# Designing a minibinder for a RelE/ParE family toxin

Our target is a type II toxin-antitoxin system RelE/ParE family toxin from Bilophila.

Target sequence: MSADQYYKVNWLRLALRDMREIATYIAQDSPKAGKAVVERIWQEGQRLCSLADRGRPGRVPGTRELVLDGLPYFLAYRVKGRTVQILRVIHTSRQWPLQ

Starting binder: MKFSEEELKKMAEEIVKSGGKVSPEMLEKILNMSLEDQWKLFSFMVLILVKQKKDGTALKNLHKALKKYNKELADFLLNYIEMSKIFEEVFYNQ

Backbone model:
């Protein structure tokens, strides 16, 4: 395995909780749409293993934000060594950072 | 070694059908494919499990098999096991 060409992607507990909440919210109206949105968010997050600098510098110092094209969500993440830590999954209409 | 997305989807289907109890030949293929192909394979496995409303048993069995040979890859698979749990908990009871 060529570890030098990738970052390990680690979804932190709050990010997984965010994903569950998003899934639950959308599934109330459309389980099919909920599955598609969660899949898309997951796959975009995993792509950070080879594209860790794709996100913009984040509103919270030391973080980056990946806006998910066509979805009203962004990922807040940080890079620590050779690990991408996905901190949160946030709806673009929510106030961030939370006050 | 690179695999097309169609090849990776077929491999994922085969692994899920076997419940994650892969042949030595399949295990060797997984261990030797690129990291990019590995995450795509695991992603396809999660999606197939969701489509079939199956729990993460196939992923857990694959994890056990990989852990003996490549701990880092096995640890990487844990992300997919967690995502499979979210799908199961949220969507299977709908």
């Amino acid at each position: 395995m060529s570890a030098d060409q990738y970052y390990k992607v680690n979804w932190l507990r709050l990010a997984l909780r965010d994903m569950r909440e998003i899934a639950t919210y959308i599934a109330q109206d459309s389980p099919k749409a909920g599955k598609a949105v969660v899949e898309r968010i997951w796959q975009e997050g995993q792509r950070l293993c080879s594209l860790a600098d794709r996100g913009r510098p984040g509103r919270v110092p030391g973080t980056r934000e990946l806006v998910l094209d066509g979805l009203p969500y962004f990922l807040a993440y940080r890079v620590k060594g050779r690990t991408v830590q996905i901190l949160r999954v946030i709806h673009t209409s929510r106030q961030w950072p939370l006050q | 070694m690179k695999f097309s997305e169609e090849e990776l989807k077929k491999m994922a289907e085969e692994i899920v059908k076997s419940g994650g109890k892969v042949s030595p030949e399949m295990l060797e293929k997984i261990l030797n494919m690129s990291l990019e192909d590995q995450w795509k394979l695991f992603s396809f496995m999660v999606l197939i499990l969701v489509k079939q409303k199956k729990d993460g048993t196939a992923l857990k069995n694959l994890h056990k098999a990989l852990k003996k040979y490549n701990k880092e890859l096995a640890d990487f698979l844990l992300n997919y096991i967690e995502m499979s749990k979210i799908f199961e908990e949220v969507f299977y009871n709908q």

Every structure and binding outcome here is a computed prediction rather than a measurement.

## The binder's fifth helix and the face it covers

We begin with F91Y, in the binder's fifth helix, where phenylalanine nestles among the target's A23, A27, P31, G34, K35 and V38. F91Y yields a binder predicted to grip the target less firmly than the starting design, which remains our reference. The mutant has no reliable docked structure, but a snug, largely nonpolar pocket would plausibly offer a hydroxyl neither room nor a partner.

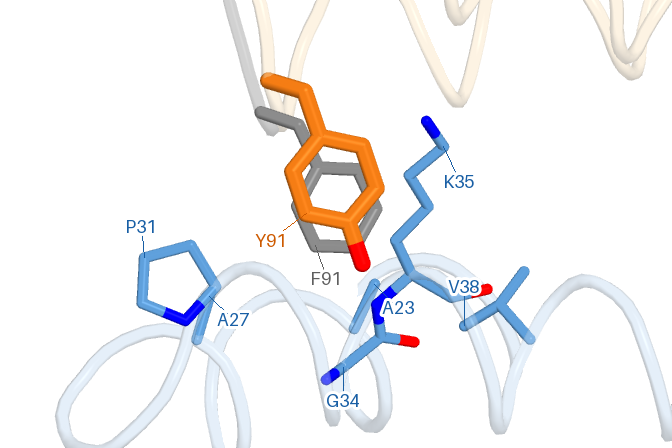
The F91Y site with target residues A23, A27, P31, G34, K35 and V38, showing the old side chain in gray, the new one in orange and the target's residues in blue. In every panel, a dashed line is a polar contact in that particular model; the text counts only contacts that most of the models share.

Next is V50Q, in the binder's third helix, where valine rests against the target's K35. Here's the deal with this mutant: it is predicted to bind about as well as the reference. Glutamine exchanges that packing for a hydrogen bond to the target's E39, apparently an even trade, and we keep valine.

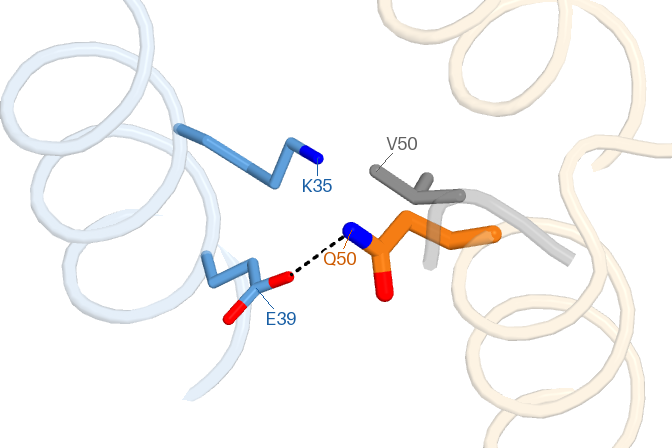
V50Q beside the target's K35 and E39.

Back on the fifth helix, V90T replaces a valine touching the target's A23. It makes for an essentially unchanged binder in the prediction, and we leave it aside. Threonine has nearly valine's shape and still meets A23, which probably explains the tolerance.

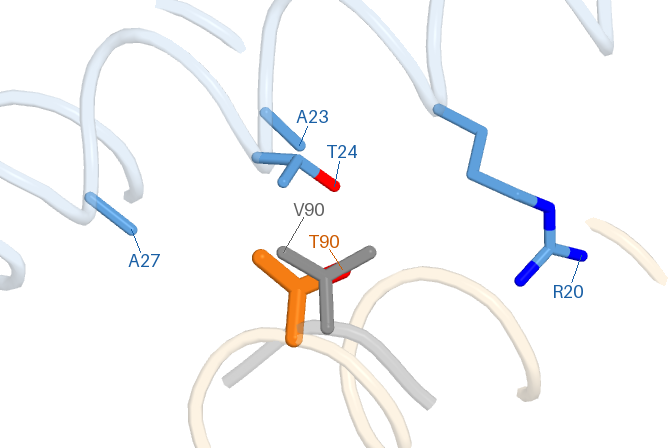
V90T with the target's R20, A23, T24 and A27.

## A binder loop

D55S changes a loop aspartate that has no persistent contact with the target. With D55S, the computed affinity stays about where it was. Serine makes no lasting contact either, so the charge here seems to matter little, and the reference stands.

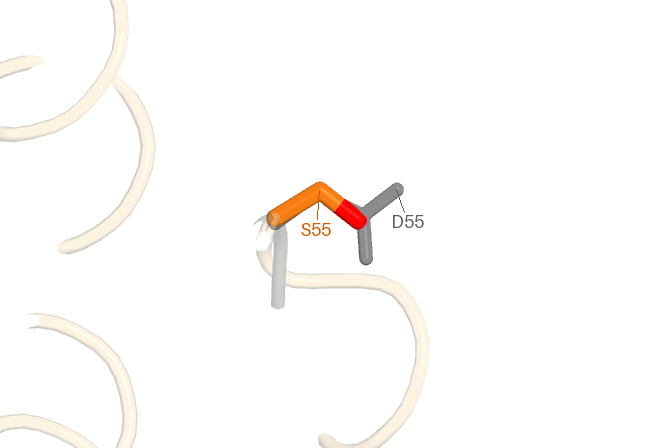
D55S, with no target residue near enough to be drawn.

## Along the fifth helix

The binder's F87 lies against the target's K35 and V38. If we introduce F87W, binding is expected to weaken sharply. No trustworthy pose emerges, so we can only infer that the larger indole does not fit where the phenyl ring does.

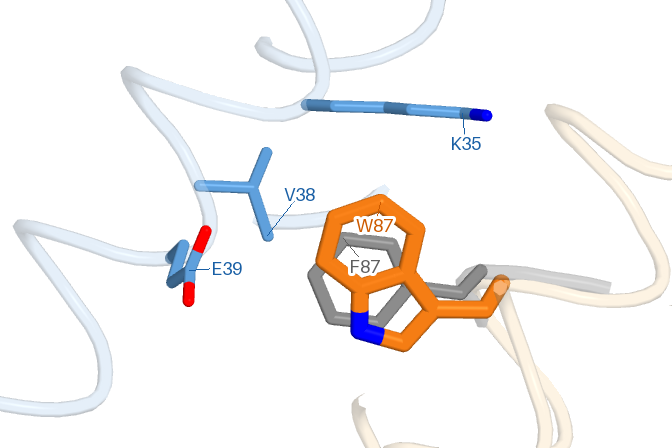
F87W with the target's K35, V38 and E39.

F91L returns us to the binder's ring in the pocket running from the target's A23 to V38. The mutation yields a binder modelled to hold the target less firmly than the reference. Leucine keeps only the contact with the target's K35, suggesting that hydrophobicity alone cannot replace a broad, flat ring.

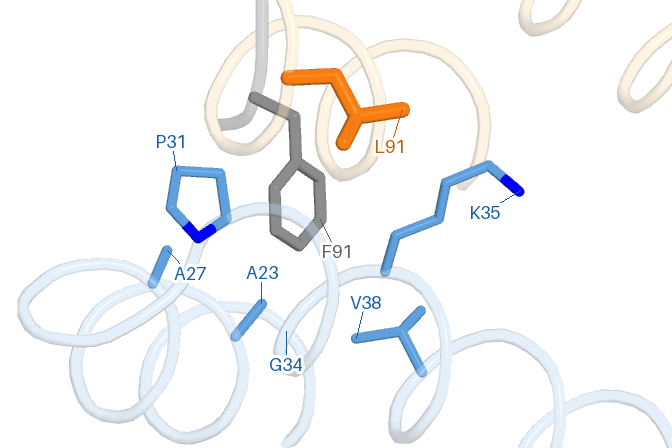
F91L among the target's A23, A27, P31, G34, K35 and V38.

F91V puts a smaller, branched side chain in place of that same pocket-filling ring. The verdict on this mutant: it is predicted to bind worse. Its placement is uncertain, but valine probably leaves much of the pocket empty. Phenylalanine stays.

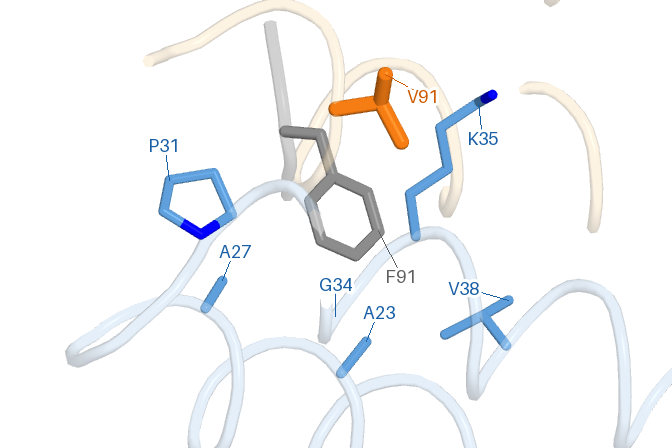
F91V among the target's A23, A27, P31, G34, K35 and V38.

Now consider N79Y. The binder's asparagine hydrogen-bonds to the backbone of the target's V9 and leans on its W11 and W42. Against the target, N79Y makes for a worse predicted binder, and we drop it. We have no dependable pose to inspect, though a bulky ring is unlikely to reproduce a compact amide's bond to a strand.

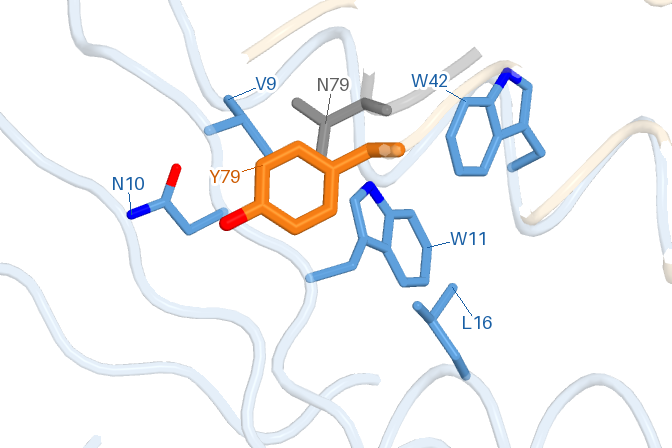
N79Y with the target's V9, N10, W11, L16 and W42.

## Around the target's W42

S43Y sits in the binder's third helix, where serine only grazes the target's W42 and Q43. With S43Y, the predicted affinity rises, and this mutant becomes the reference. Tyrosine packs against W42, and the binder's V46 and F87 now reach that tryptophan too. The ring likely fills space that serine left open, drawing a hydrophobic cluster together.

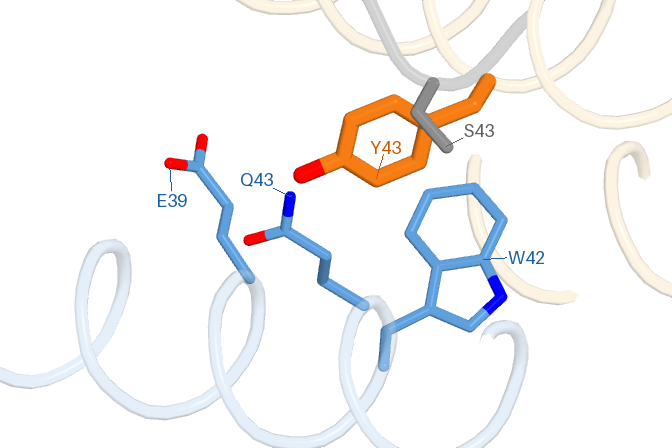
S43Y with the target's E39, W42 and Q43.

On the fifth helix, the binder's Y80 touches the target's W42 and hydrogen-bonds to its Q46. If we introduce Y80L, modelled binding weakens. Leucine still meets W42, but the bond to Q46 is gone, which may be the main cost. Elsewhere, the binder's N79 gains a bond to the target's N10, while the binder's L35 leaves the target's K8.

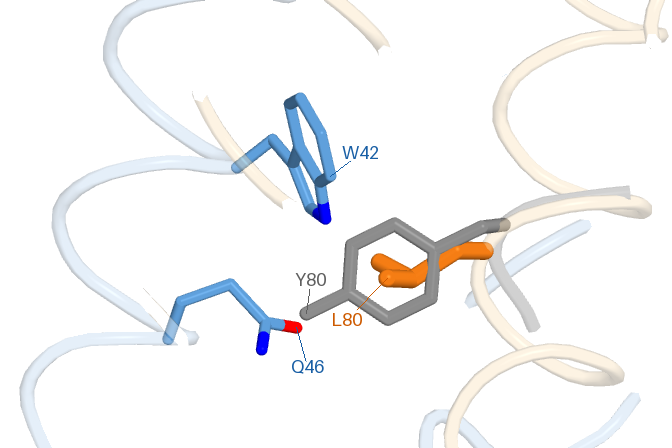
Y80L with the target's W42 and Q46.

Y80W offers a larger aromatic in place of the same tyrosine, with its W42 packing and Q46 bond. It yields a binder with a looser predicted grip than the reference. Tryptophan touches both target residues without forming the hydrogen bond, and the binder's L35, E36 and W39 lose their contacts with the target's K8, Y6 and C49, respectively. Both substitutions suggest that tyrosine's hydroxyl matters, so we retain Y80.

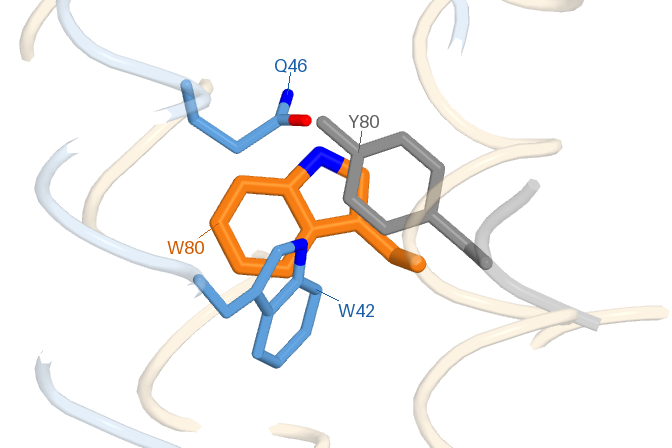
Y80W with the target's W42 and Q46.

W39K removes a third-helix tryptophan that rests on the target's Q46 and C49. Here's the deal with W39K: it is expected to bind about the same, so the reference holds. Lysine packs on the target's Y6 and C49, while the binder's N79 and F91 pick up the target's N10 and V38, respectively. The big ring appears dispensable.

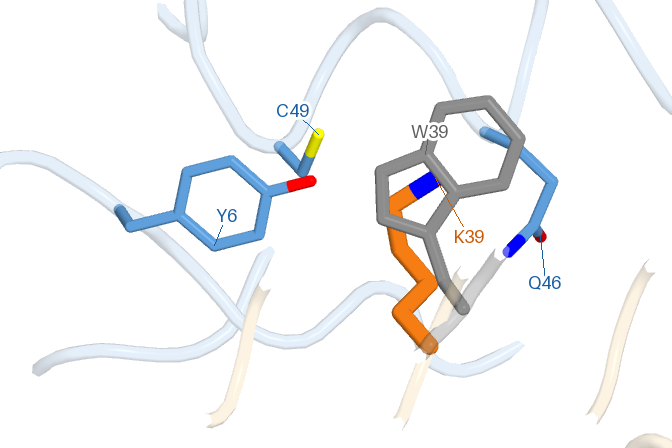
W39K with the target's Y6, Q46 and C49.

M83I alters a fifth-helix methionine that contacts the target's M19 and W42. It makes for a better binder in the prediction, and we carry it forward alongside S43Y. Isoleucine keeps W42 and meets the target's L16 instead of M19; its stiffer, branched shape may suit this hydrophobic patch. The binder's Y43 and N79 also gain hydrogen bonds to the target's Q43 and N10, while contacts near the target's N-terminus rearrange, some of them lost, so the benefit may not be purely local.

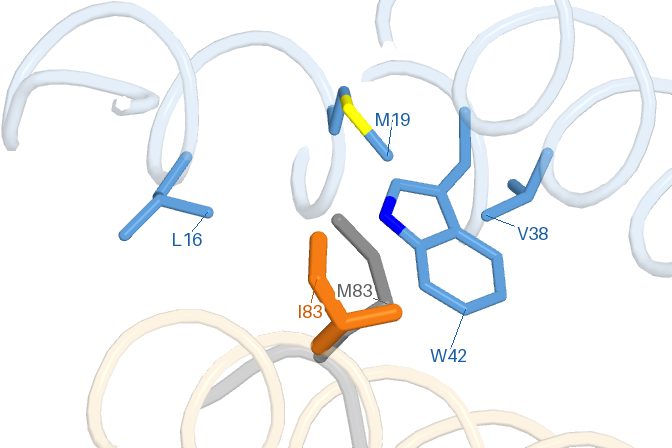
M83I with the target's L16, M19, V38 and W42.

## Near the target's K35 and E39

V50I adds one carbon to the binder's valine that touches the target's K35. With V50I, computed affinity rises, giving us a new reference. Isoleucine packs on the target's E39, and its backbone hydrogen-bonds to K35. Since glutamine also reaches E39 without a predicted gain, the advantage may lie in extending the side chain while keeping it nonpolar.

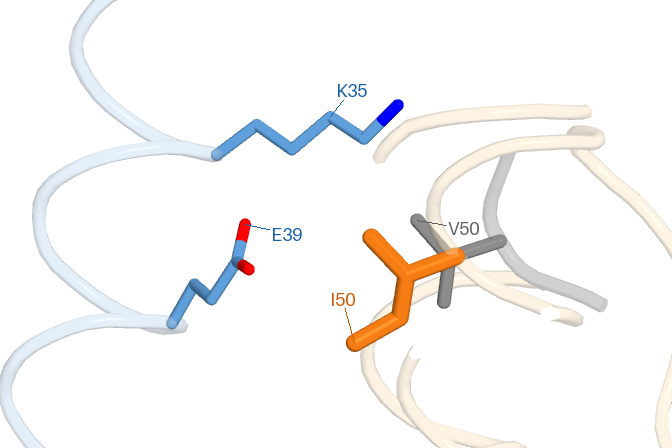
V50I beside the target's K35 and E39.

We revisit F87W in this updated reference, where the binder's phenylalanine contacts the target's K35, V38 and E39. If tryptophan goes in, binding is again predicted to weaken sharply. The indole keeps V38 and E39 but loses K35. The binder's I50 also loses its backbone bond to K35, and its I86 comes off the target's L16, as though the extra bulk pries the neighboring contacts apart.

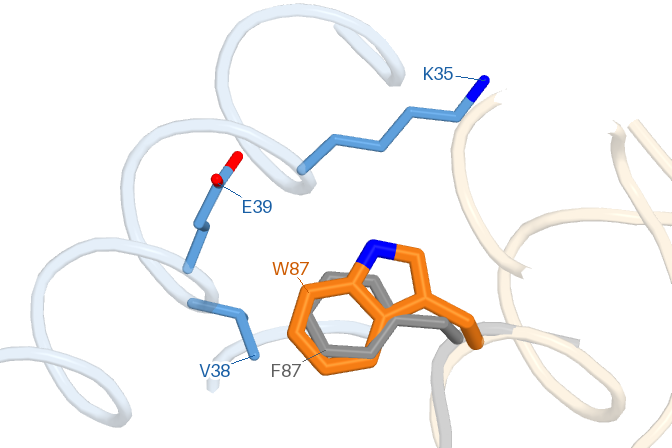
F87W in the updated binder, with the target's K35, V38 and E39.

## The target's N-terminal segment

W39Q replaces the binder's tryptophan, which now lies against the target's Y6 and C49. The mutation yields a binder predicted to grip more firmly, and we adopt it as the reference. Glutamine packs on the target's Y6 and K8 and hydrogen-bonds to the backbone of its Y7 and V9. The binder's L35 and F91 also regain the target's K8 and V38, respectively. An amide can both donate and accept hydrogen bonds, which probably suits this exposed backbone better than tryptophan or lysine, whose side chains are donors.

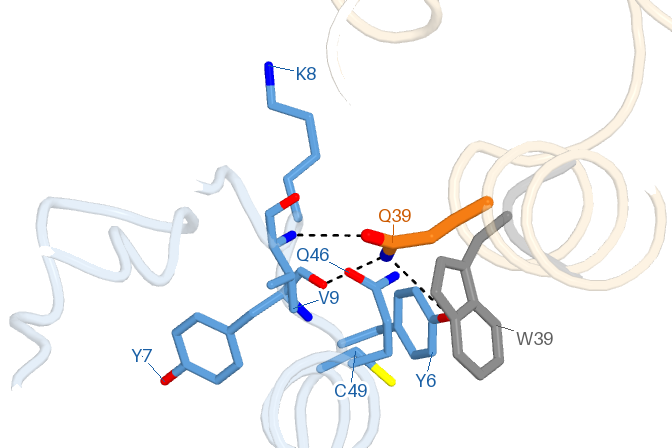
W39Q with the target's Y6, Y7, K8, V9, Q46 and C49.

## The ring beside the target's V38

F87Y adds a hydroxyl to the binder's ring that sits on the target's K35, V38 and E39. The verdict on F87Y: it is predicted to bind worse, so we keep phenylalanine. Tyrosine still packs on K35 and V38 and hydrogen-bonds to the target's backbone at K35 and E39. However, the binder's I50 loses its bond to K35, and its Q39 and L47 slip off the target's K8 and Q43. As with tryptophan, a larger ring seems to disturb the surrounding fit, here outweighing the new bonds.

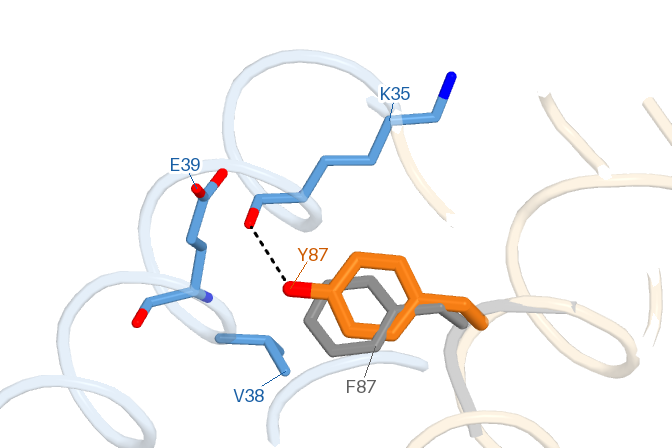
F87Y with the target's K35, V38 and E39.

## What this target wants

The best design overall is W39Q/S43Y/V50I/M83I, predicted to bind far better than the starting design, with a confidently modelled interface.

Final binder: MKFSEEELKKMAEEIVKSGGKVSPEMLEKILNMSLEDQQKLFYFMVLILIKQKKDGTALKNLHKALKKYNKELADFLLNYIEISKIFEEVFYNQ

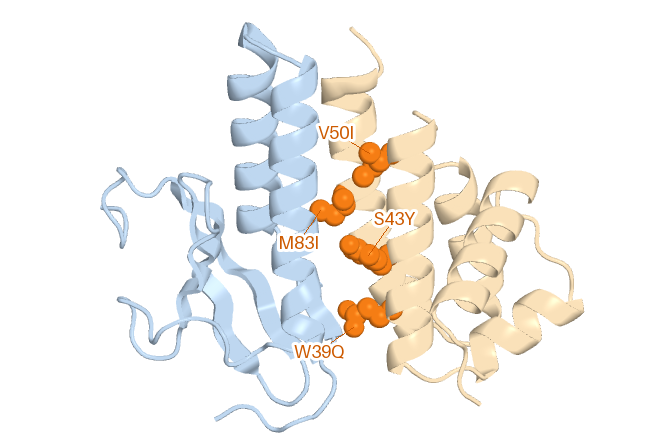
The whole final complex, with the target in pale blue, the binder in pale orange and the side chains that differ from the start as orange spheres.

The predictions favor a binder whose third and fifth helices enclose the target's W42. On the binder, that means tyrosine at 43, isoleucine at 83 and tyrosine at 80, whose hydroxyl can reach the target's Q46. Further along, they favor phenylalanine at 87 and 91 against the target's helical face around K35 and V38, with isoleucine at 50 close by.

Along the target's N-terminal loop and strand, the preference is for amides that can bond to backbone: the binder's Q39 with the target's Y7 and V9, and the binder's N79, which in the final model bonds to the target's N10 and the backbone of W11. The binder's E72 and E89 form salt bridges with the target's K8 and R20, though neither is tested by mutation. Binder positions 55 and 90 tolerate the small changes we try.

The predictions argue against enlarging the binder's F87, shrinking F91 or giving it a hydroxyl, putting a bulky ring at 79, and giving up Y80's hydrogen bond. They favor added bulk where there seems to be room, and new hydrogen bonds where the neighboring contacts survive.